Mutating a nanobody against an addiction module antidote protein

The target is an addiction module antidote protein from Pseudomonadota: MSESGSSHDSLSPVDLKLLQKAFATGDQAVIVDALGVVARAKGMTAVAQATGVTRKALYIALGEGGNPRFSTLLAVADALGFRLQVAEKK

The starting nanobody, numbered sequentially along the chain: QVQLVESGGGLVQAGGSLRLSCAASGSISRLDVMGWYRQAPGKQRELVAVITRYGLTVYADSVEGRSTISSDNAKNTVYLQLSSLKPEDTAVYYCNAIEGGRDGPSWDKTYWGQGTQVTVSS

Backbone model:
Amino acid sequence: MSESGSSHDSLSPVDLKLLQKAFATGDQAVIVDALGVVARAKGMTAVAQATGVTRKALYIALGEGGNPRFSTLLAVADALGFRLQVAEKK
Amino acid sequence: QVQLVESGGGLVQAGGSLRLSCAASGSISRLDVMGWYRQAPGKQRELVAVITRYGLTVYADSVEGRSTISSDNAKNTVYLQLSSLKPEDTAVYYCNAIEGGRDGPSWDKTYWGQGTQVTVSS
């Protein structure tokens, strides 16, 4: 969560840490919640514009109980400034 | 509508500890995320710590290892425990919360407290 007041901020170190922790859980609800937290901090209108998804659809996808299409997840990752990578599960 | 009230600030010697509290007027379980920010004189407000509705916590590098954020849903209160305080930690500390909305002009429903002063003497 960021309150920098800038609509063009890159992914902050804290937001990156939050996303990393969330994805490490493997829990969809936790991951979707974290994406929503970071997206709201960046501004949902800006994220919607960058992803090409309507603001309403984005709120639904990243809200409580959200189940975004994988294409939406990838678009959101790009808009928020991070990329998904594969790591070996140990 | 949620109101946030901070407490627990004060004057403390370097190396000391403080616990800041943020009491919410409603259930904190309805909030997507709560957190603490601080603003020192002449500086921009900076994030200190956040806690999500699922209990994930993250900290700014400047306080990592010296702070703990926690919540008590029964008391509708979020805490920030600060330890090993330094003069550089002197700031007004603000509680912040974000409540998710589905749509509308307030889909960034952000709540701020009034702030509590923390002063660390050398």
């Amino acid at each position: 969560m960021s309150e920098s007041g800038s609509s063009h901020d890159s992914l902050s170190p804290v937001d990156l840490k939050l996303l990393q922790k969330a994805f490490a859980t493997g829990d969809q609800a936790v991951i979707v919640d974290a994406l929503g937290v970071v997206a709201r901090a960046k501004g949902m209108t800006a994220v919607a514009q960058a992803t090409g998804v309507t603001r309403k659809a984005l709120y639904i996808a990243l809200g409580e109980g959200g189940n975004p299409r994988f294409s939406t997840l990838l678009a959101v990752a790009d808009a928020l400034g991070f990329r998904l990578q594969v790591a070996e599960k140990k | 509508q949620v109101q946030l009230v901070e407490s627990g600030g004060g004057l403390v010697q370097a190396g000391g500890s403080l616990r800041l509290s943020c009491a919410a007027s409603g259930s904190i379980s309805r909030l997507d995320v709560m957190g603490w920010y601080r603003q020192a004189p002449g500086k921009q407000r900076e994030l200190v710590a956040v806690i999500t509705r699922y209990g994930l916590t993250v900290y700014a590098d400047s306080v990592e290892g010296r702070s703990t954020i926690s919540s008590d849903n029964a008391k509708n209160t979020v805490y920030l425990q600060l330890s090993s305080l330094k003069p550089e930690d002197t700031a007004v500390y603000y509680c912040n919360a974000i409540e998710g909305g589905r749509d509308g002009p307030s889909w960034d429903k952000t709540y701020w407290g009034q702030g509590t002063q923390v002063t660390v003497s050398s």

All structures and binding effects here come from prediction rather than measurement.

The first mutant changes binder threonine 52 to lysine, valine 58 to glutamine and aspartate 103 to glutamine. In CDR2, Thr52 touches target Leu18, and Val58 touches target Val14, Lys17 and Leu18; CDR3's Asp103 has no steady partner. The predicted effect on binding is strongly unfavorable. No reliable pose emerges, perhaps because longer side chains crowd the target helix.

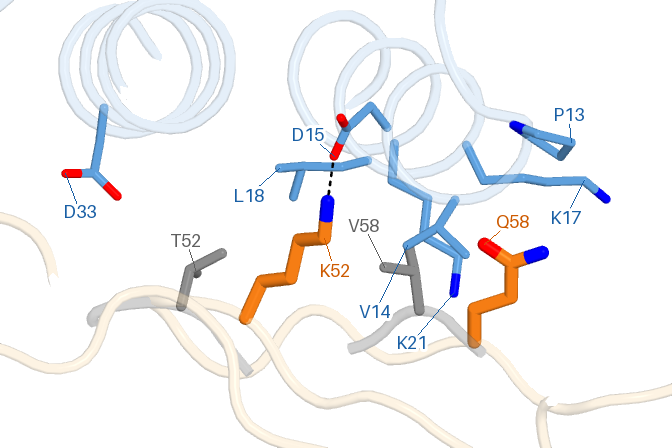
Valine 58 to glutamine and threonine 52 to lysine (old gray, new orange) near target Val14, Lys17 and Leu18 (blue). Each close-up shows one of several predicted models, with close polar atoms joined by dashes; the description keeps to bonds found in a majority of the models.

Again from the start, valine 50 goes to leucine, leucine 56 to serine and glycine 100 to glutamate. Val50 touches target Met1, Leu56 lies against target Leu18, Lys21, Ala22 and Val30, and Gly100 grazes target Arg40. Computationally, this mutant binds far worse than the running best. Its placement is uncertain; serine may leave a nonpolar patch uncovered.

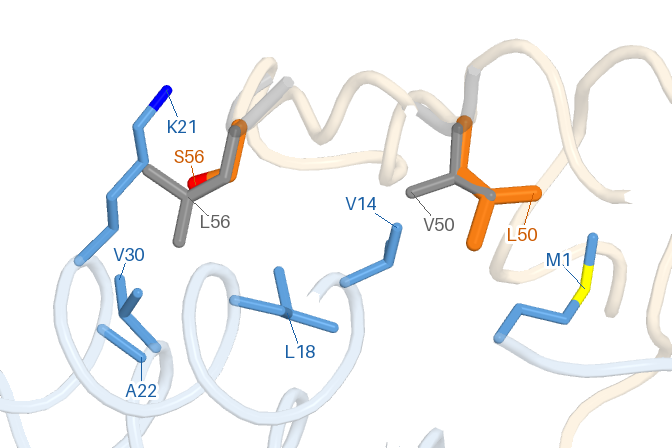
Leucine 56 to serine and valine 50 to leucine, laid onto the earlier pose, near target Met1, Leu18 and Val30.

Valine 58 to serine alters only the side chain facing target Val14, Lys17 and Leu18. Predicted affinity rises, making this the running best. Ser58 hydrogen bonds to the target Val14 backbone while still touching Val14 and Leu18, both of which binder Val50 now reaches. A small hydroxyl side chain probably lets the surfaces settle closer.

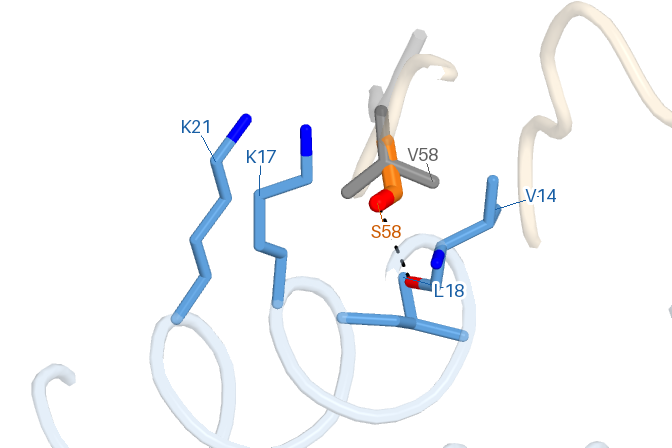
Valine 58 to serine near target Val14, Lys17, Leu18 and Lys21.

Serine 58 to aspartate replaces that hydroxyl beside target Val14 with a carboxylate. The computed effect is strongly unfavorable. Asp58 forms salt bridges with target Lys17 and Lys21, but the bond to Val14 disappears, as does binder Val50's contact there. The bridges apparently cannot repay the cost of putting charge in this snug site.

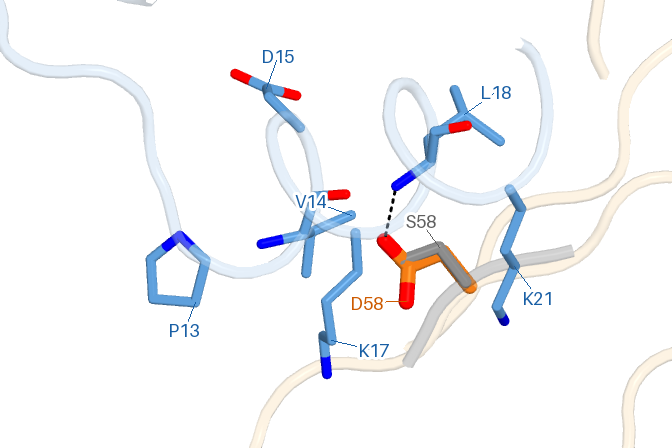
Serine 58 to aspartate near target Val14, Lys17 and Lys21.

With Ser58 retained, CDR3 arginine 102 goes to isoleucine and tryptophan 107 to glycine. Arg102 brushes target Tyr59, while Trp107 rests on target Arg55 and Tyr59. Modelled binding is comparable to the running best, which stays. Ile102 meets target Lys56 and Ile60 and other contacts form, possibly offsetting the missing ring.

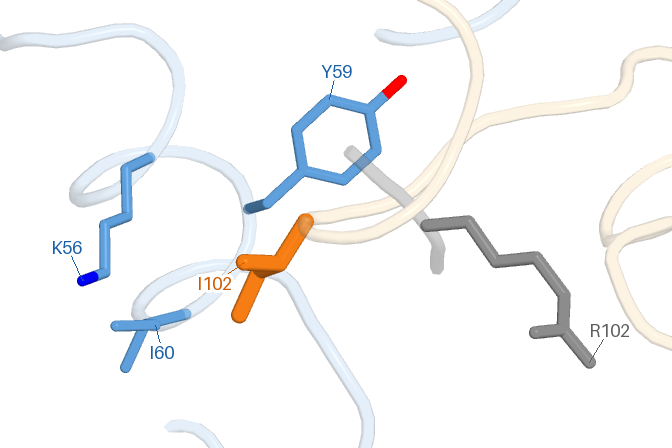
Arginine 102 to isoleucine near target Lys56, Tyr59 and Ile60.

The next mutant takes valine 33 to leucine, threonine 52 to lysine and glycine 101 to methionine. CDR1's Val33 contacts target Val37, Thr52 contacts target Leu18, and Gly101 skims target Arg40 and Tyr59. Predicted affinity falls sharply, with no dependable pose. Lys52 is again a suspect, though it is not tested alone.

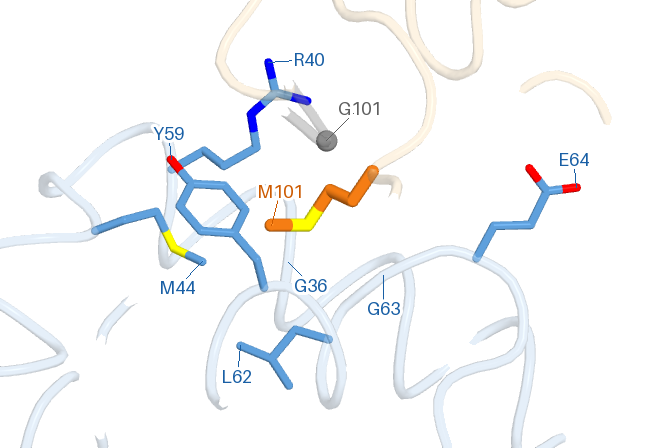
Glycine 101 to methionine near target Arg40, Met44 and Tyr59.

Glycine 104 to threonine changes a CDR3 residue without a steady target partner. The predicted effect is about null, and glycine stays. Thr104 finds no partner either, which likely explains the indifference.

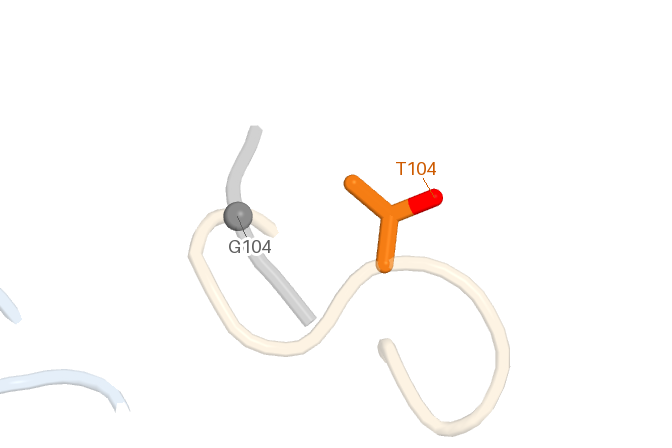
Glycine 104 to threonine, with the old binder laid onto the new pose and no target residue close enough to draw.

Binder tyrosine 59 goes to leucine and glycine 104 to valine. The Tyr59 backbone hydrogen bonds to target Lys17; Gly104 has no lasting contact. Computationally, the mutant binds much like the running best and is set aside. The backbone bond survives, as it needs no particular side chain, and Val104 reaches target Lys56 without evident benefit.

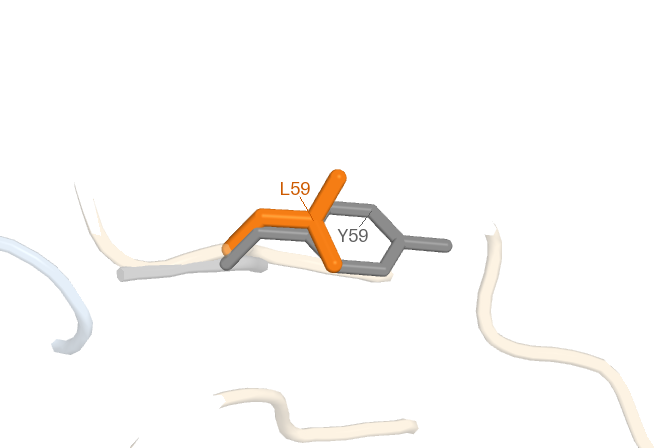
Binder tyrosine 59 to leucine, with no target residue close enough to draw.

Aspartate 32 to tyrosine comes with threonine 52 to tyrosine and glycine 104 to glutamine. Asp32 forms a salt bridge with target Arg40, Thr52 touches target Leu18, and Gly104 is unengaged. Expected affinity drops steeply. The complex cannot be placed confidently, consistent with limited room at position 52, although removing the bridge may also matter.

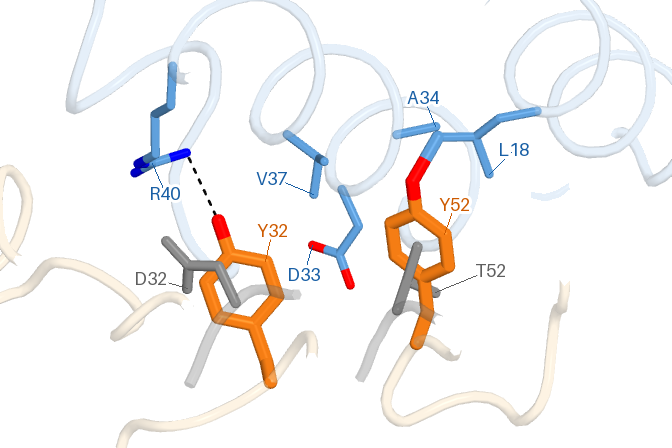
Threonine 52 and aspartate 32 each to tyrosine, near target Leu18, Asp33 and Arg40.

Tyrosine 54 goes to histidine, leucine 56 to isoleucine and arginine 102 to threonine. Tyr54 covers target Ala29, Val30 and Asp33, Leu56 covers target Leu18, Lys21 and Ala22, and Arg102 grazes target Tyr59. The predicted effect is unfavorable. His54 hydrogen bonds to target Asp33, but binder Arg53 loses its salt bridge there, and Ile56 trades target Ala22 for Val30. Added polarity or altered branching may suit this surface poorly.

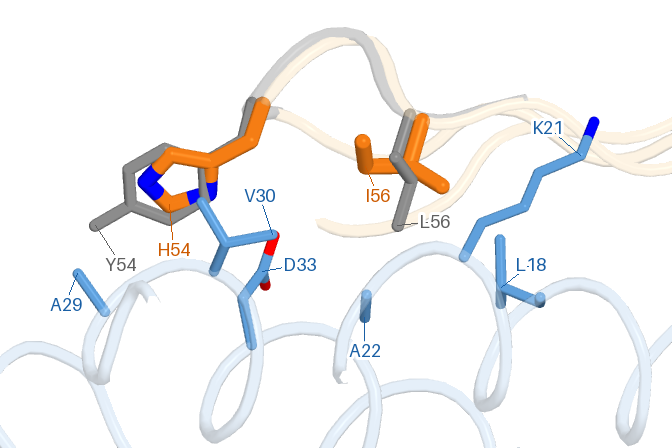
Leucine 56 to isoleucine and tyrosine 54 to histidine near target Leu18, Val30 and Asp33.

Aspartate 32 to glutamine and tyrosine 54 to phenylalanine alter the partner of target Arg40 and the ring over target Ala29, Val30 and Asp33. Computationally, this mutant binds better and becomes the running best. Gln32 hydrogen bonds to target Asp33 and Arg40 and touches Val37, while Phe54 keeps the ring's contacts. Removing a negative charge near target Asp33 may help, as may shedding the hydroxyl; the two cannot be separated.

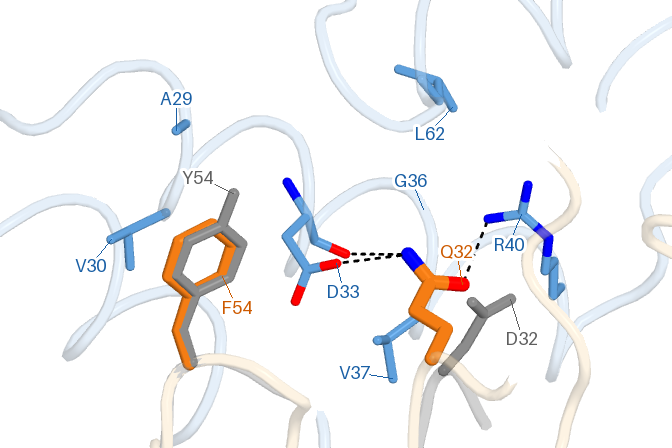
Aspartate 32 to glutamine and tyrosine 54 to phenylalanine near target Val30, Asp33 and Arg40.

Binder tyrosine 59 goes to aspartate, glycine 101 to tyrosine and aspartate 103 to leucine. All three hydrogen bond through their backbones, the first to target Lys17 and the others to target Tyr59. Predicted affinity holds steady, and none is kept. Asp59 adds a salt bridge to target Lys17, while Tyr101 and Leu103 exchange their bonds for packing against target Glu64 and Ile60, respectively. Gains and losses seem to cancel.

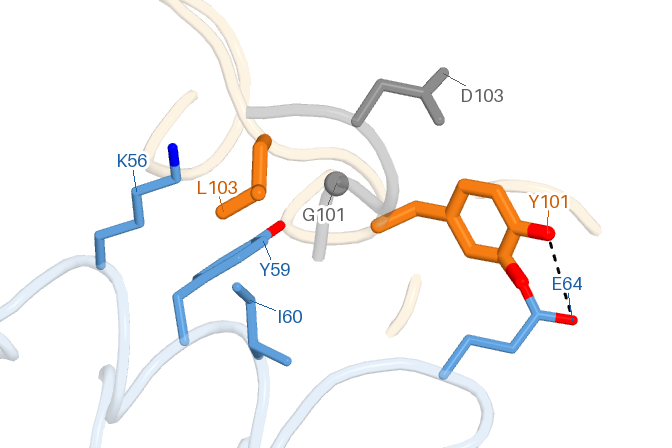
Glycine 101 to tyrosine and aspartate 103 to leucine near target Tyr59, Ile60 and Glu64.

Leucine 56 goes to proline, proline 105 to aspartate and aspartate 108 to threonine. Leu56 spans target Leu18, Lys21, Ala22 and Val30, Pro105 has no steady partner, and Asp108 brushes target Met44. The computed effect is strongly unfavorable. Pro56 retains only target Val30, and binder Gly101 and Arg102 lose their bonds to target Tyr59. Lost nonpolar packing is a plausible cause, alongside disturbed loop shapes.

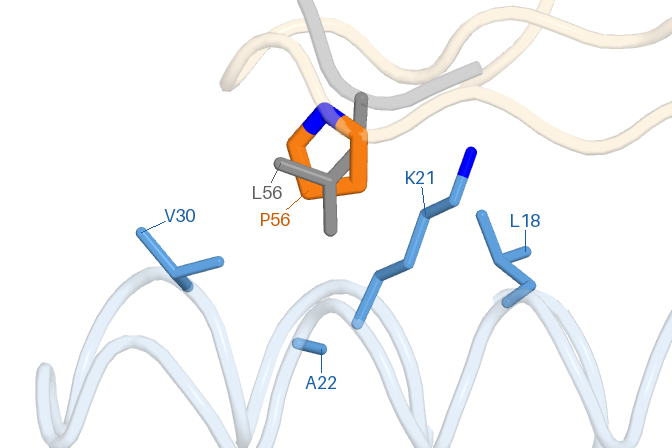
Leucine 56 to proline near target Leu18, Lys21, Ala22 and Val30.

Phenylalanine 54 goes to leucine, arginine 102 to isoleucine and tryptophan 107 to tyrosine. Phe54 covers target Ala29, Val30 and Asp33, Arg102 bonds with target Tyr59 and Glu64, and Trp107 contacts target Arg40, Met44, Arg55 and Tyr59. Modelled binding improves, giving a new running best. Leu54 keeps the packing and adds a backbone bond to target Asp33, Ile102 meets target Lys56 and Ile60, and Tyr107 hardly engages. Binder Thr52 gains a bond to target Asp33 as Gln32 loses its bonds there. Smaller side chains may let the loops reseat, but no single mutation can be credited.

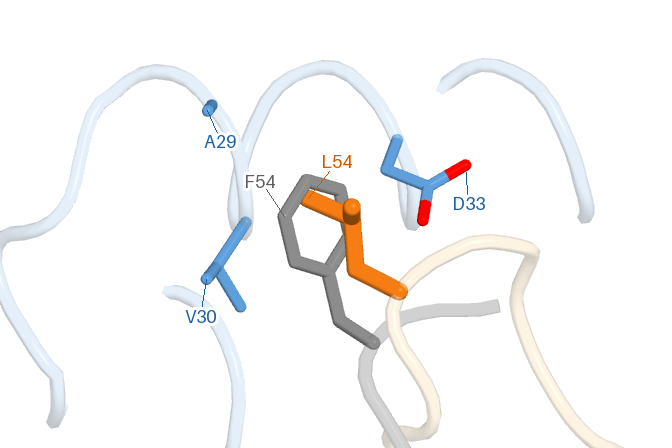
Phenylalanine 54 to leucine near target Ala29, Val30 and Asp33.

Leucine 54 goes to tyrosine, glutamate 99 to lysine and glycine 100 to proline. Leu54 sits on target Ala29, Val30 and Asp33, Glu99 is unengaged, and Gly100 skims target Tyr59. Predicted affinity falls. Pro100 rests on target Tyr59 and Tyr54 keeps the packing, but binder positions 52 and 54 both lose bonds to target Asp33, suggesting that the ring displaces CDR2.

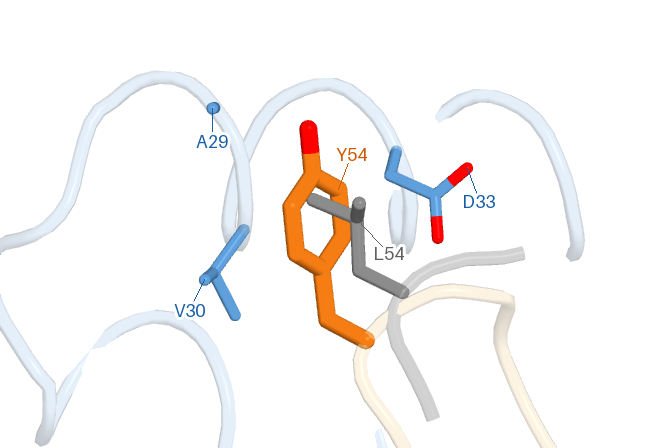
Leucine 54 to tyrosine near target Ala29, Val30 and Asp33.

Leucine 54 to tyrosine now accompanies aspartate 108 to alanine and lysine 109 to glutamate. Leu54 starts with the same partners, Asp108 bonds with target Met44, Arg55 and Tyr59, and Lys109 has no steady contact. The predicted effect is unfavorable. Ala108 loses the aspartate's bonds, and the same two bonds to target Asp33 vanish. The repetition implicates Tyr54 without isolating it.

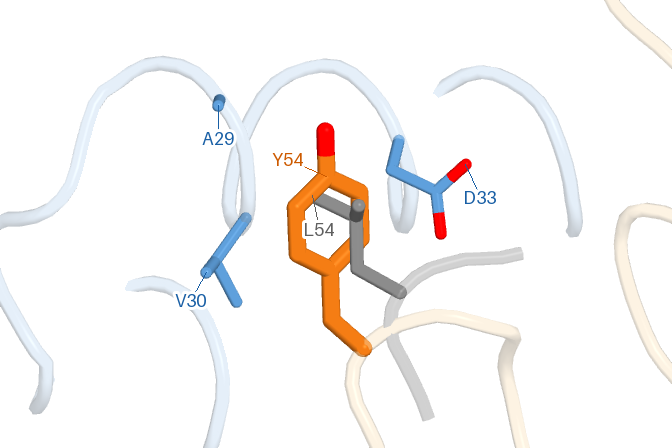
Leucine 54 to tyrosine beside target Ala29, Val30 and Asp33.

The overall best carries Gln32, Leu54, Ser58, Ile102 and Tyr107, has a confidently modelled interface, and is predicted to bind far better than the start: QVQLVESGGGLVQAGGSLRLSCAASGSISRLQVMGWYRQAPGKQRELVAVITRLGLTSYADSVEGRSTISSDNAKNTVYLQLSSLKPEDTAVYYCNAIEGGIDGPSYDKTYWGQGTQVTVSS

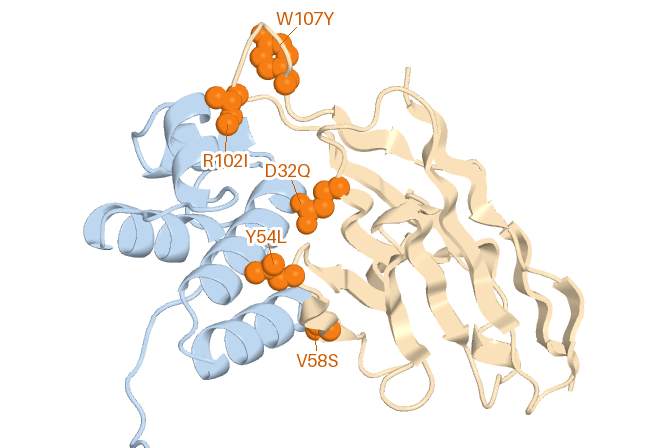
The final complex, target pale blue and binder pale orange, with side chains that differ from the start as orange spheres.

The predictions favor a CDR2 fitted closely to the target helices bearing Leu18 and Asp33. On the binder, that means small Thr52, nonpolar Leu54 and Leu56, and Ser58, the only gain shown by a single mutation. Around this core, binder Arg53 pairs with target Asp33 and Glu64, framework Asp61 and Glu64 pair with target Lys17, and neutral Gln32 bonds to target Arg40. In CDR3, Ile102 covers target Lys56 and Ile60 and Asp108 pairs with target Arg55, while binder positions 59, 104 and 107 appear more tolerant.

The predictions disfavor aspartate at binder position 58, despite its added salt bridges. On the weaker evidence of combined mutations, they also disfavor bulk at 52, polar rings at 54 and replacing leucine at 56.